# Side-chain recognition between a nanobody and a Sphingobacterium protein

The target is a Sphingobacterium protein containing an Activator of Hsp90 ATPase homologue 1/2-like C-terminal domain. Its binding site spans strands, loops and part of a helix, mixing aromatic and charged side chains.

Target sequence: MKNQLEARIIVEASIEQVWEVWTKAAYIKIWNVPFPGWHCPTVVNEVKTSGVFDFRMEKKDGSEGFNYKGKYTLVVPFERIEILQDDHRRSVILFKKKGDSVEVIEQFEQEEHTELTLQKDFCQAVLNKFKACVENNLK

Starting nanobody, the first running best: DVQLQESGGGLVQAGGSLRLSCAASGSISDFNSVGWWRQAPGKEREFVARISYWRLKSLADSVKGRFTISIDSAENTLALQMNRLKPEDTAVYYCFARSGGEYWGQGTQVTVSS

Predicted complex (target, then binder):
Amino acid sequence: MKNQLEARIIVEASIEQVWEVWTKAAYIKIWNVPFPGWHCPTVVNEVKTSGVFDFRMEKKDGSEGFNYKGKYTLVVPFERIEILQDDHRRSVILFKKKGDSVEVIEQFEQEEHTELTLQKDFCQAVLNKFKACVENNLK
Amino acid sequence: DVQLQESGGGLVQAGGSLRLSCAASGSISDFNSVGWWRQAPGKEREFVARISYWRLKSLADSVKGRFTISIDSAENTLALQMNRLKPEDTAVYYCFARSGGEYWGQGTQVTVSS
């Protein structure tokens, strides 16, 4: 991947719990929305090689929105997801067991003409919400 | 499939202002990235401004503080407000959108006279 950025998090949960929260639409709607005033009204997520995904993000007041969509070029359950977005940017998500925890690593091509720090901080904020979502779901 | 059409170009004196608009055949709020590029004679097309994921705005250093990019959801248009125009802003301005593919408008001429 050219101009690769990376974010990572340690999630105190089993790989099965991490995978479920990463892949299930109901959870994606919770964690994949890091900004107040936004929501994710619809999720299509076919988590398999050659499967497609389409997450609709909208402001709660309906004034703006966008779709995050693309296809999975490789899915190895509990280990690895490879993505080709509709804008041709690639990313890889790695799930590595670390004792009783899982390290989730997201490696992605930068979006041109957007500040690198902004892109990295945004991805880290999403991973932080993901971690909270997984760990709160254990309760 | 996607049609983009620019308007609002023209001749203006240095220091003046112009507002460009881009109409889209589909809902402009459905694109992952929308923006403006420009091309001066004999030069390569260069980035001007973009609105992307979460509607984060980016502008080229050469236009920061002078240009503003916005989406008008009610009119389904992408706008570029250009203030304090300089002769070096003279170019054909292209609307650009990305979602699954890359789409370009036909361009609108902006000429800034000294």

Numbering is sequential along each chain, not by an antibody scheme, and every replacement is in the binder. All structures and outcomes are computed, and none has experimental confirmation.

## Design 1: Tyr53→Phe

Computed for Tyr53→Phe: weaker binding to the target. In CDR2, the tyrosine packs against target Tyr68, whereas the variant cannot be placed with confidence. Only a hydroxyl is removed, which suggests that polarity helps an aromatic ring fit here.

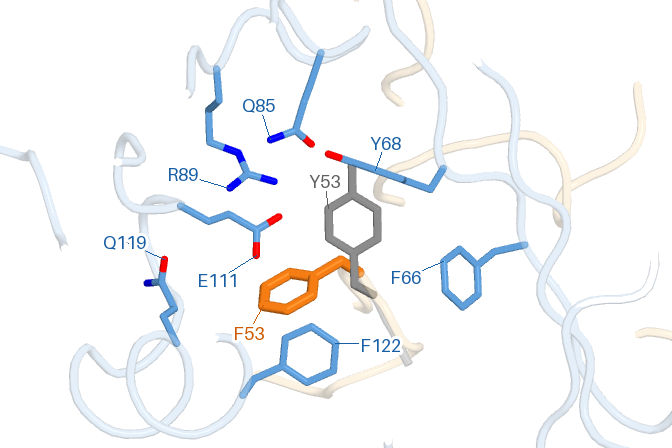
Tyr53→Phe near target Tyr68 and Arg89, with the old side chain gray, the new one orange and target residues blue. In every panel, a dashed line is a polar contact in that particular model; a bond that most other predictions lack is treated as absent in the text.

## Design 2: Trp54→His

Once Trp54→His is made, the binder is predicted to grip far more loosely than the running best. This CDR2 tryptophan lies against target Pro34, Met57, Phe66 and Phe122. The variant's pose is uncertain, but polar histidine probably suits that hydrophobic patch poorly.

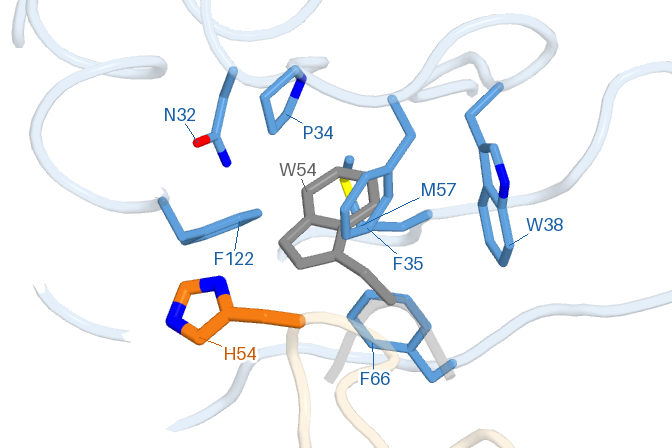
Trp54→His among target Pro34, Met57, Phe66 and Phe122.

## Design 3: Gly100→Asp/Gly101→His

Grafting Gly100→Asp/Gly101→His onto the running best loosens its predicted grip. In CDR3, Gly100 only grazes target Asp86 and His88, and Gly101 has no lasting partner. No reliable pose emerges, and these sparse contacts do not explain the loss.

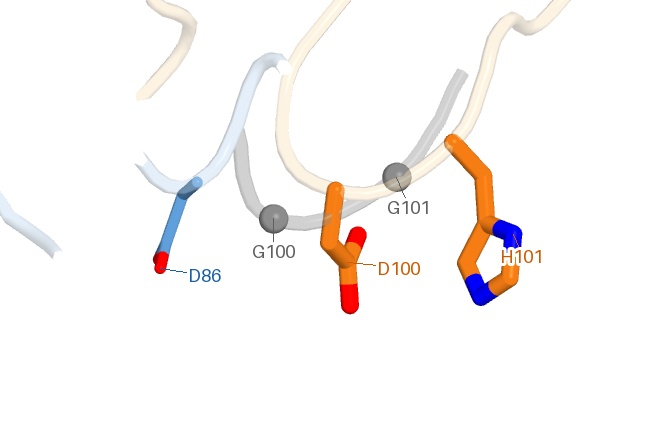
Gly100→Asp/Gly101→His beside target Asp86.

## Design 4: Gly100→Asp

Computed for Gly100→Asp alone: weaker binding, with an unresolved pose. The aspartate is therefore enough to hurt the starting design. Repulsion from target Asp86 or lost glycine flexibility could contribute, though either may depend on the surrounding residues.

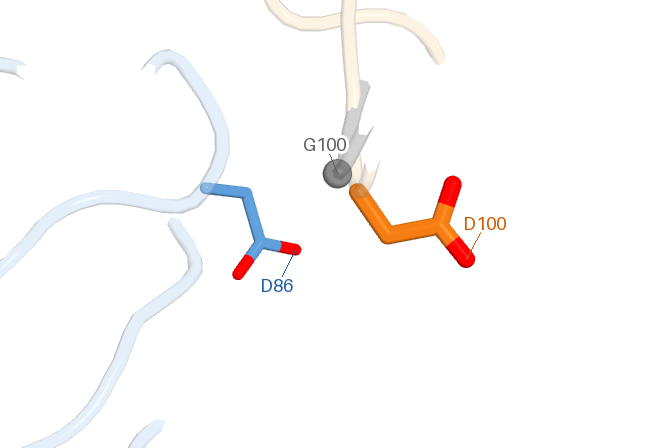
Gly100→Asp beside target Asp86.

## Design 5: Ser58→Pro/Arg98→His

With Ser58→Pro/Arg98→His, the binder is expected to hold far more loosely. Ser58 in CDR2 hydrogen-bonds to the backbone of target His113, and Arg98 in CDR3 rests against target Asp87. The pair gives up a hydroxyl and a positive charge, but their shares cannot be separated and the pose is doubtful.

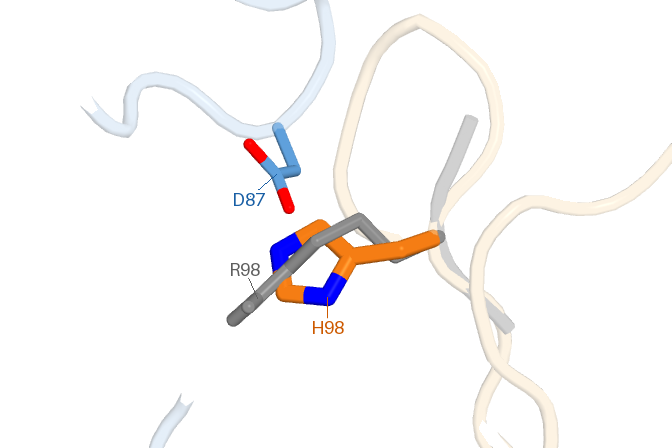
Arg98→His near target Asp87, with the variant overlaid on the earlier pose.

## Design 6: Ser29→Arg/Ser58→Ile

Grafting on Ser29→Arg/Ser58→Ile loosens the modelled grip and leaves the pose unsettled. Ser29 in CDR1 brushes target Gly65 and Phe66, where arginine adds bulk and charge. Isoleucine cannot reproduce the hydrogen bond from Ser58's hydroxyl. Either change could be responsible.

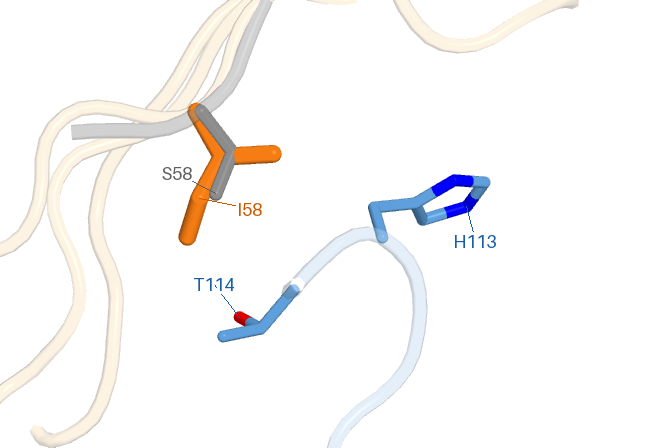
Ser58→Ile near target His113 and Thr114, with the variant overlaid on the earlier pose.

## Design 7: Tyr53→Pro/Trp54→Phe

Computed for Tyr53→Pro/Trp54→Phe: much weaker binding, without a dependable pose. The rings that meet target Tyr68 and the hydrophobic patch change together. Proline may distort CDR2, so this says little about phenylalanine alone.

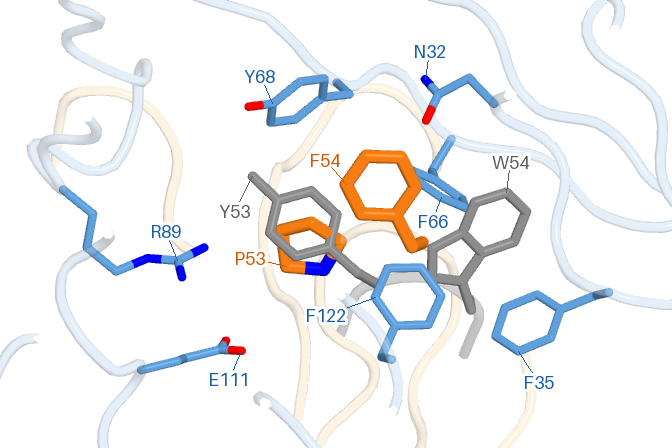
Tyr53→Pro/Trp54→Phe near target Phe66, Tyr68 and Phe122.

## Design 8: Arg55→Ala/Arg98→Lys

Once Arg55→Ala/Arg98→Lys is made, the binder is predicted to grip more loosely. Arg55 in CDR2 packs against target Phe66, which alanine probably cannot reach, while lysine keeps a positive charge to offer target Asp87. The pose is uncertain and neither replacement is isolated.

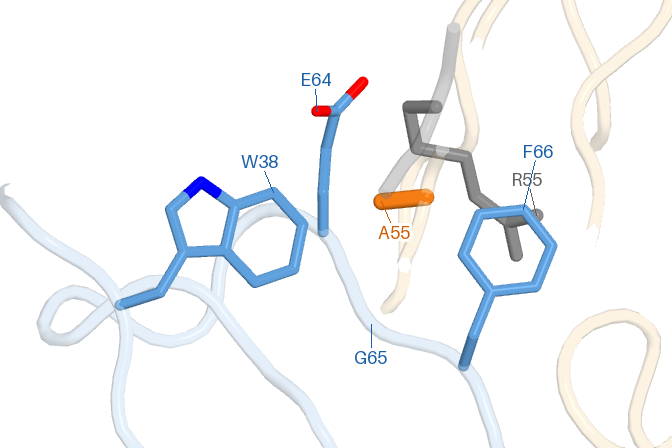
Arg55→Ala near target Trp38, Glu64 and Phe66.

## Design 9: Arg50→Leu/Ser99→Gly

Grafting on Arg50→Leu/Ser99→Gly leaves the predicted grip about unchanged. Arg50 in CDR2 forms a salt bridge with target Glu111, bonds to the Glu112 backbone and packs against His113; leucine merely skims that loop. In CDR3, Gly99 comes into light contact with target Asp86 and Asp87. A new hydrogen bond from binder Ser33 to target Glu111 may compensate for the losses. The starting design remains the running best.

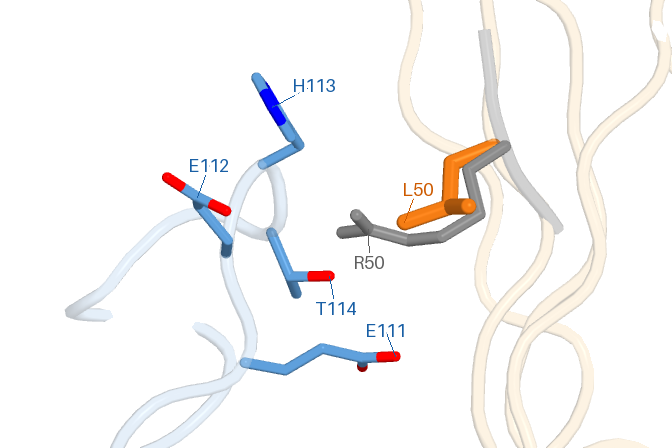
Arg50→Leu facing target Glu111, Glu112 and His113.

## Design 10: Arg50→Lys/Tyr53→Thr

Computed for Arg50→Lys/Tyr53→Thr: tighter binding. Lysine preserves arginine's contacts. Threonine trades packing on target Tyr68 for hydrogen bonds to target Arg89 and, through backbone, Glu111, while binder Ser58 loses its bond to target His113. A small polar residue plausibly fits these charged neighbours, though the credit belongs to the pair. Both replacements enter the running best.

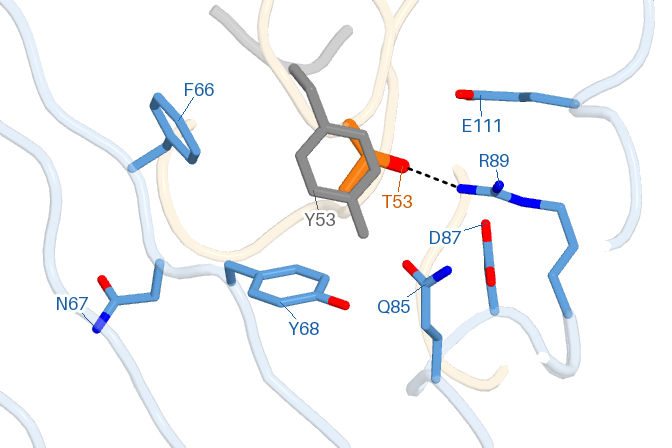
Tyr53→Thr near target Tyr68, Arg89 and Glu111.

## Design 11: Ser58→Ile

Once Ser58→Ile is made, the binder is expected to grip far more loosely, with no clear pose. Serine now only grazes target His113, Thr114, Glu115 and Leu118, so a lost hydrogen bond is an unlikely explanation. The branched, nonpolar side chain may crowd this largely polar spot.

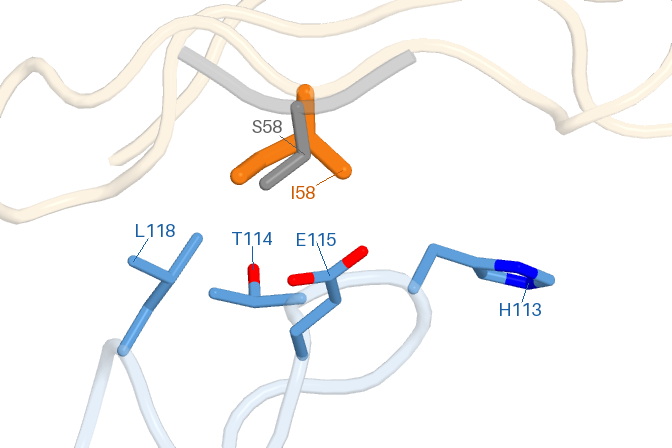
Ser58→Ile beside target His113, Thr114, Glu115 and Leu118.

## Design 12: Lys50→Arg/Trp54→Phe

Grafting on Lys50→Arg/Trp54→Phe loosens the computed grip. In the running best, Lys50 pairs with target Glu111, and Trp54 lies against target Met57, Phe66, Tyr68 and Phe122. The replacements conserve charge and aromatic character, and without a trustworthy pose the cause stays open.

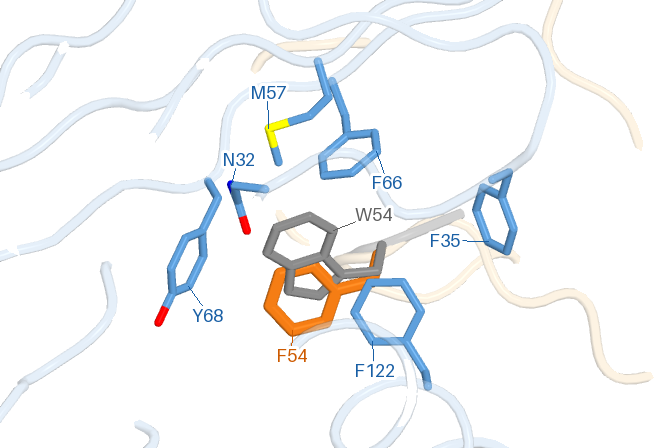
Trp54→Phe among target Met57, Phe66, Tyr68 and Phe122.

## Design 13: Asn32→Asp/Arg55→Gly

Computed for Asn32→Asp/Arg55→Gly: weaker binding and an ambiguous pose. Binder Asn32 in CDR1 sits against target Asp87, where another carboxylate could be repelled. Glycine also removes the side chain that covers target Phe66, so both changes are suspect.

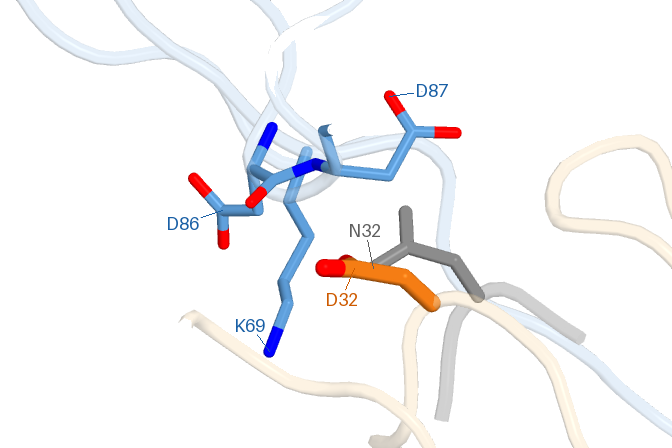
Asn32→Asp near target Lys69, Asp86 and Asp87.

## Design 14: Asp30→Pro/Thr53→Ala

With Asp30→Pro/Thr53→Ala, the binder is predicted to grip about as tightly as the running best, which is retained. Position 30 in CDR1 shifts its glancing contact from target Lys69 to Asn67. Alanine packs on target Phe66 in place of threonine's hydrogen bonds. Binder Asn32, Lys50 and Trp54 lose some packing, while Lys50, Trp54 and Arg55 find target Thr114, Trp38 and Glu64, respectively. The exchanges appear to balance, so threonine's bonds seem dispensable.

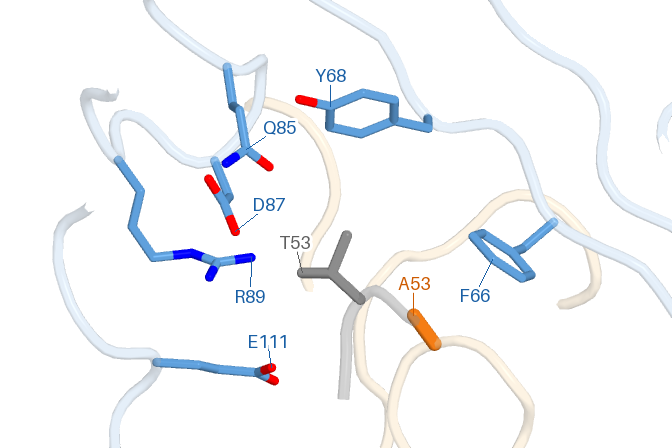
Thr53→Ala near target Phe66, Arg89 and Glu111.

## Design 15: Trp54→Phe/Gly100→Asp

Grafting on Trp54→Phe/Gly100→Asp greatly improves the predicted grip, and both are carried forward. Phenylalanine keeps target Phe66, Tyr68 and Phe122 but releases Met57. Aspartate, like glycine, only brushes target Asp86 and His88, so the contacts do not explain the gain. Each replacement appears earlier in weaker designs, which suggests that their value depends on each other or on Lys50 and Thr53.

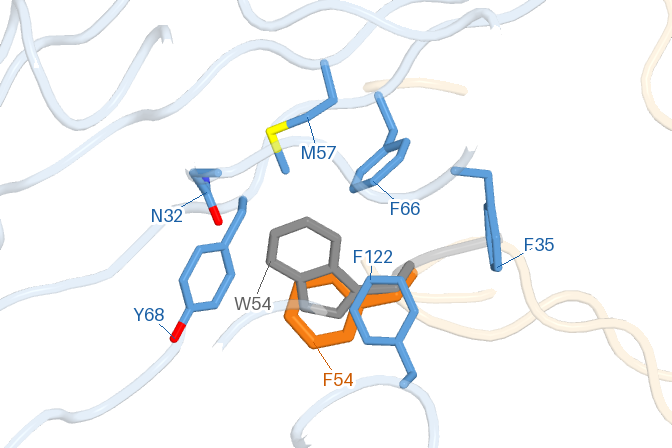
Trp54→Phe near target Phe66, Tyr68 and Phe122.

## Design 16: Leu56→Phe/Ser99→Pro

Computed for Leu56→Phe/Ser99→Pro: much weaker binding. In CDR2, phenylalanine meets the same target residues as leucine: Phe35, Thr114, Leu118 and Phe122. Proline still grazes target Asp86 but no longer Asp87. Binder Asp30 gains a salt bridge to target Arg56, but Ser29 loses its backbone bond with target Asn67 and Arg98 leaves target Asp87. Extra bulk or a stiffened CDR3 may shift the fit.

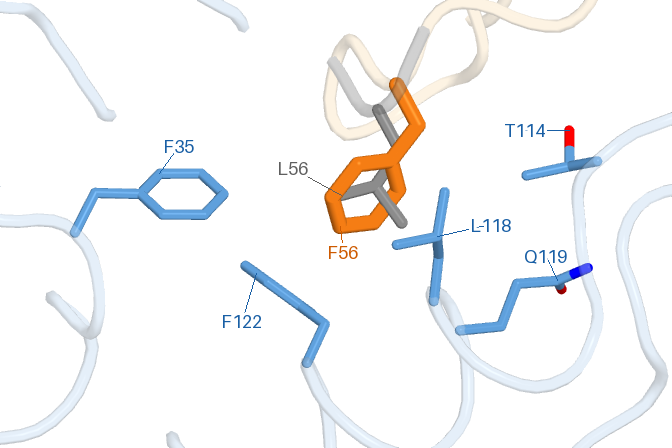
Leu56→Phe among target Phe35, Thr114, Leu118 and Phe122.

## Design 17: Arg55→Gln

Once Arg55→Gln is made, the binder is expected to grip far more loosely, and its placement becomes uncertain. Arginine's long, positive side chain can lie along the ring of target Phe66. Shorter, neutral glutamine probably cannot match this, consistent with the losses in designs carrying alanine or glycine here.

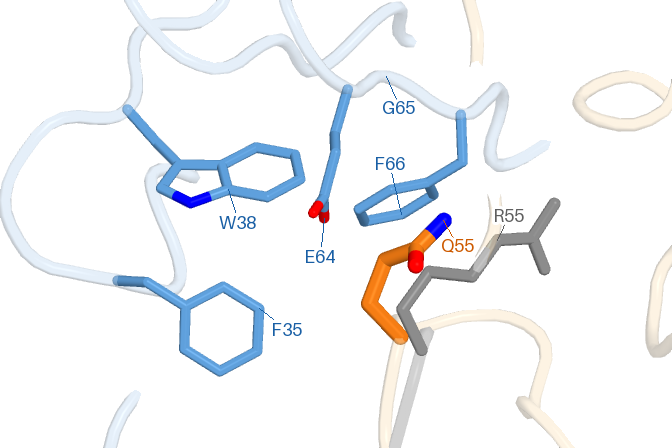
Arg55→Gln near target Trp38, Glu64 and Phe66.

## Design 18: Ser29→Asp

Grafting on Ser29→Asp improves the modelled grip, and the replacement is kept. Aspartate retains the backbone hydrogen bond with target Asn67, packs on Gly65 and Phe66, and forms a salt bridge with Arg56. Binder Asp30 and Asn32 gain hydrogen bonds to target Asn67 and Gln85, respectively, and framework Ser73 moves a bond from the backbone of target Ser63 to that of Gly65. Charge complementarity is the likely benefit, in keeping with the weaker design bearing Arg29.

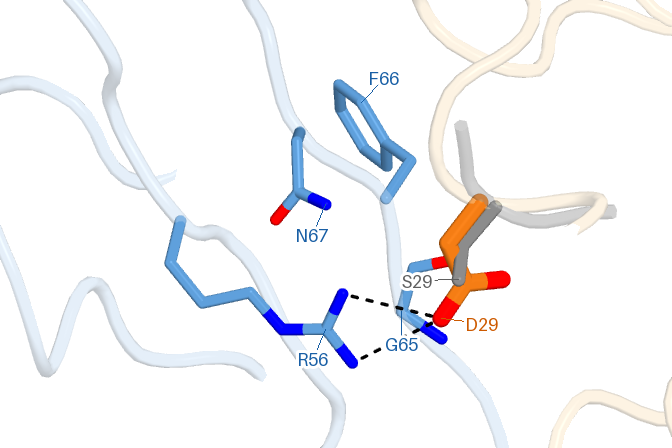
Ser29→Asp beside target Arg56, Gly65, Phe66 and Asn67.

## What the target asks of a binder

The best design overall carries Ser29→Asp/Arg50→Lys/Tyr53→Thr/Trp54→Phe/Gly100→Asp. It has a confidently modelled interface and is predicted to bind far better than the start.

Final sequence: DVQLQESGGGLVQAGGSLRLSCAASGSIDDFNSVGWWRQAPGKEREFVAKISTFRLKSLADSVKGRFTISIDSAENTLALQMNRLKPEDTAVYYCFARSDGEYWGQGTQVTVSS

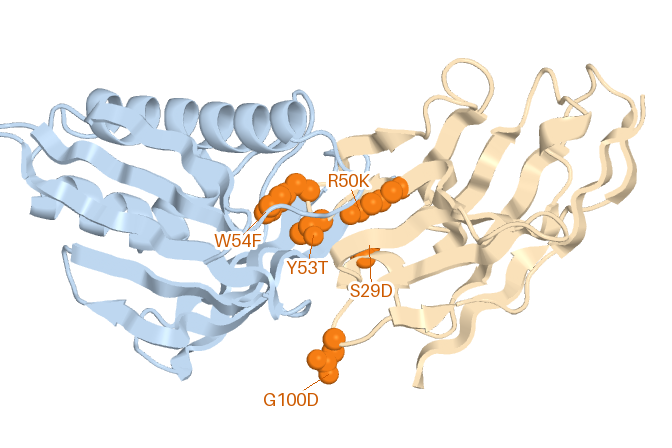
The final complex, with the target pale blue, the binder pale orange and side chains that differ from the start as orange spheres.

The predictions favor a core of packing contacts from CDR2: a nonpolar ring at 54 against target Phe66, Tyr68 and Phe122, arginine at 55 on Phe66, and leucine at 56 beside Phe35 and Leu118.

Around it, they favor complementary polar groups. Binder Asp29 pairs with target Arg56, Lys50 with Glu111, and small Thr53 with Arg89 and Glu111, although 50 and 53 tolerate alternatives. Binder Ser58 finally bonds to target Glu115, while Asn32 and Arg98 meet target Asp87. Asp100, which ends up bonded to target His88, is supported only together with Phe54.

The clearest changes to avoid are histidine at 54, glutamine at 55 and isoleucine at 58. Proline at 53, 58 or 99 and phenylalanine at 56 also warrant caution, though each is tested only alongside another replacement.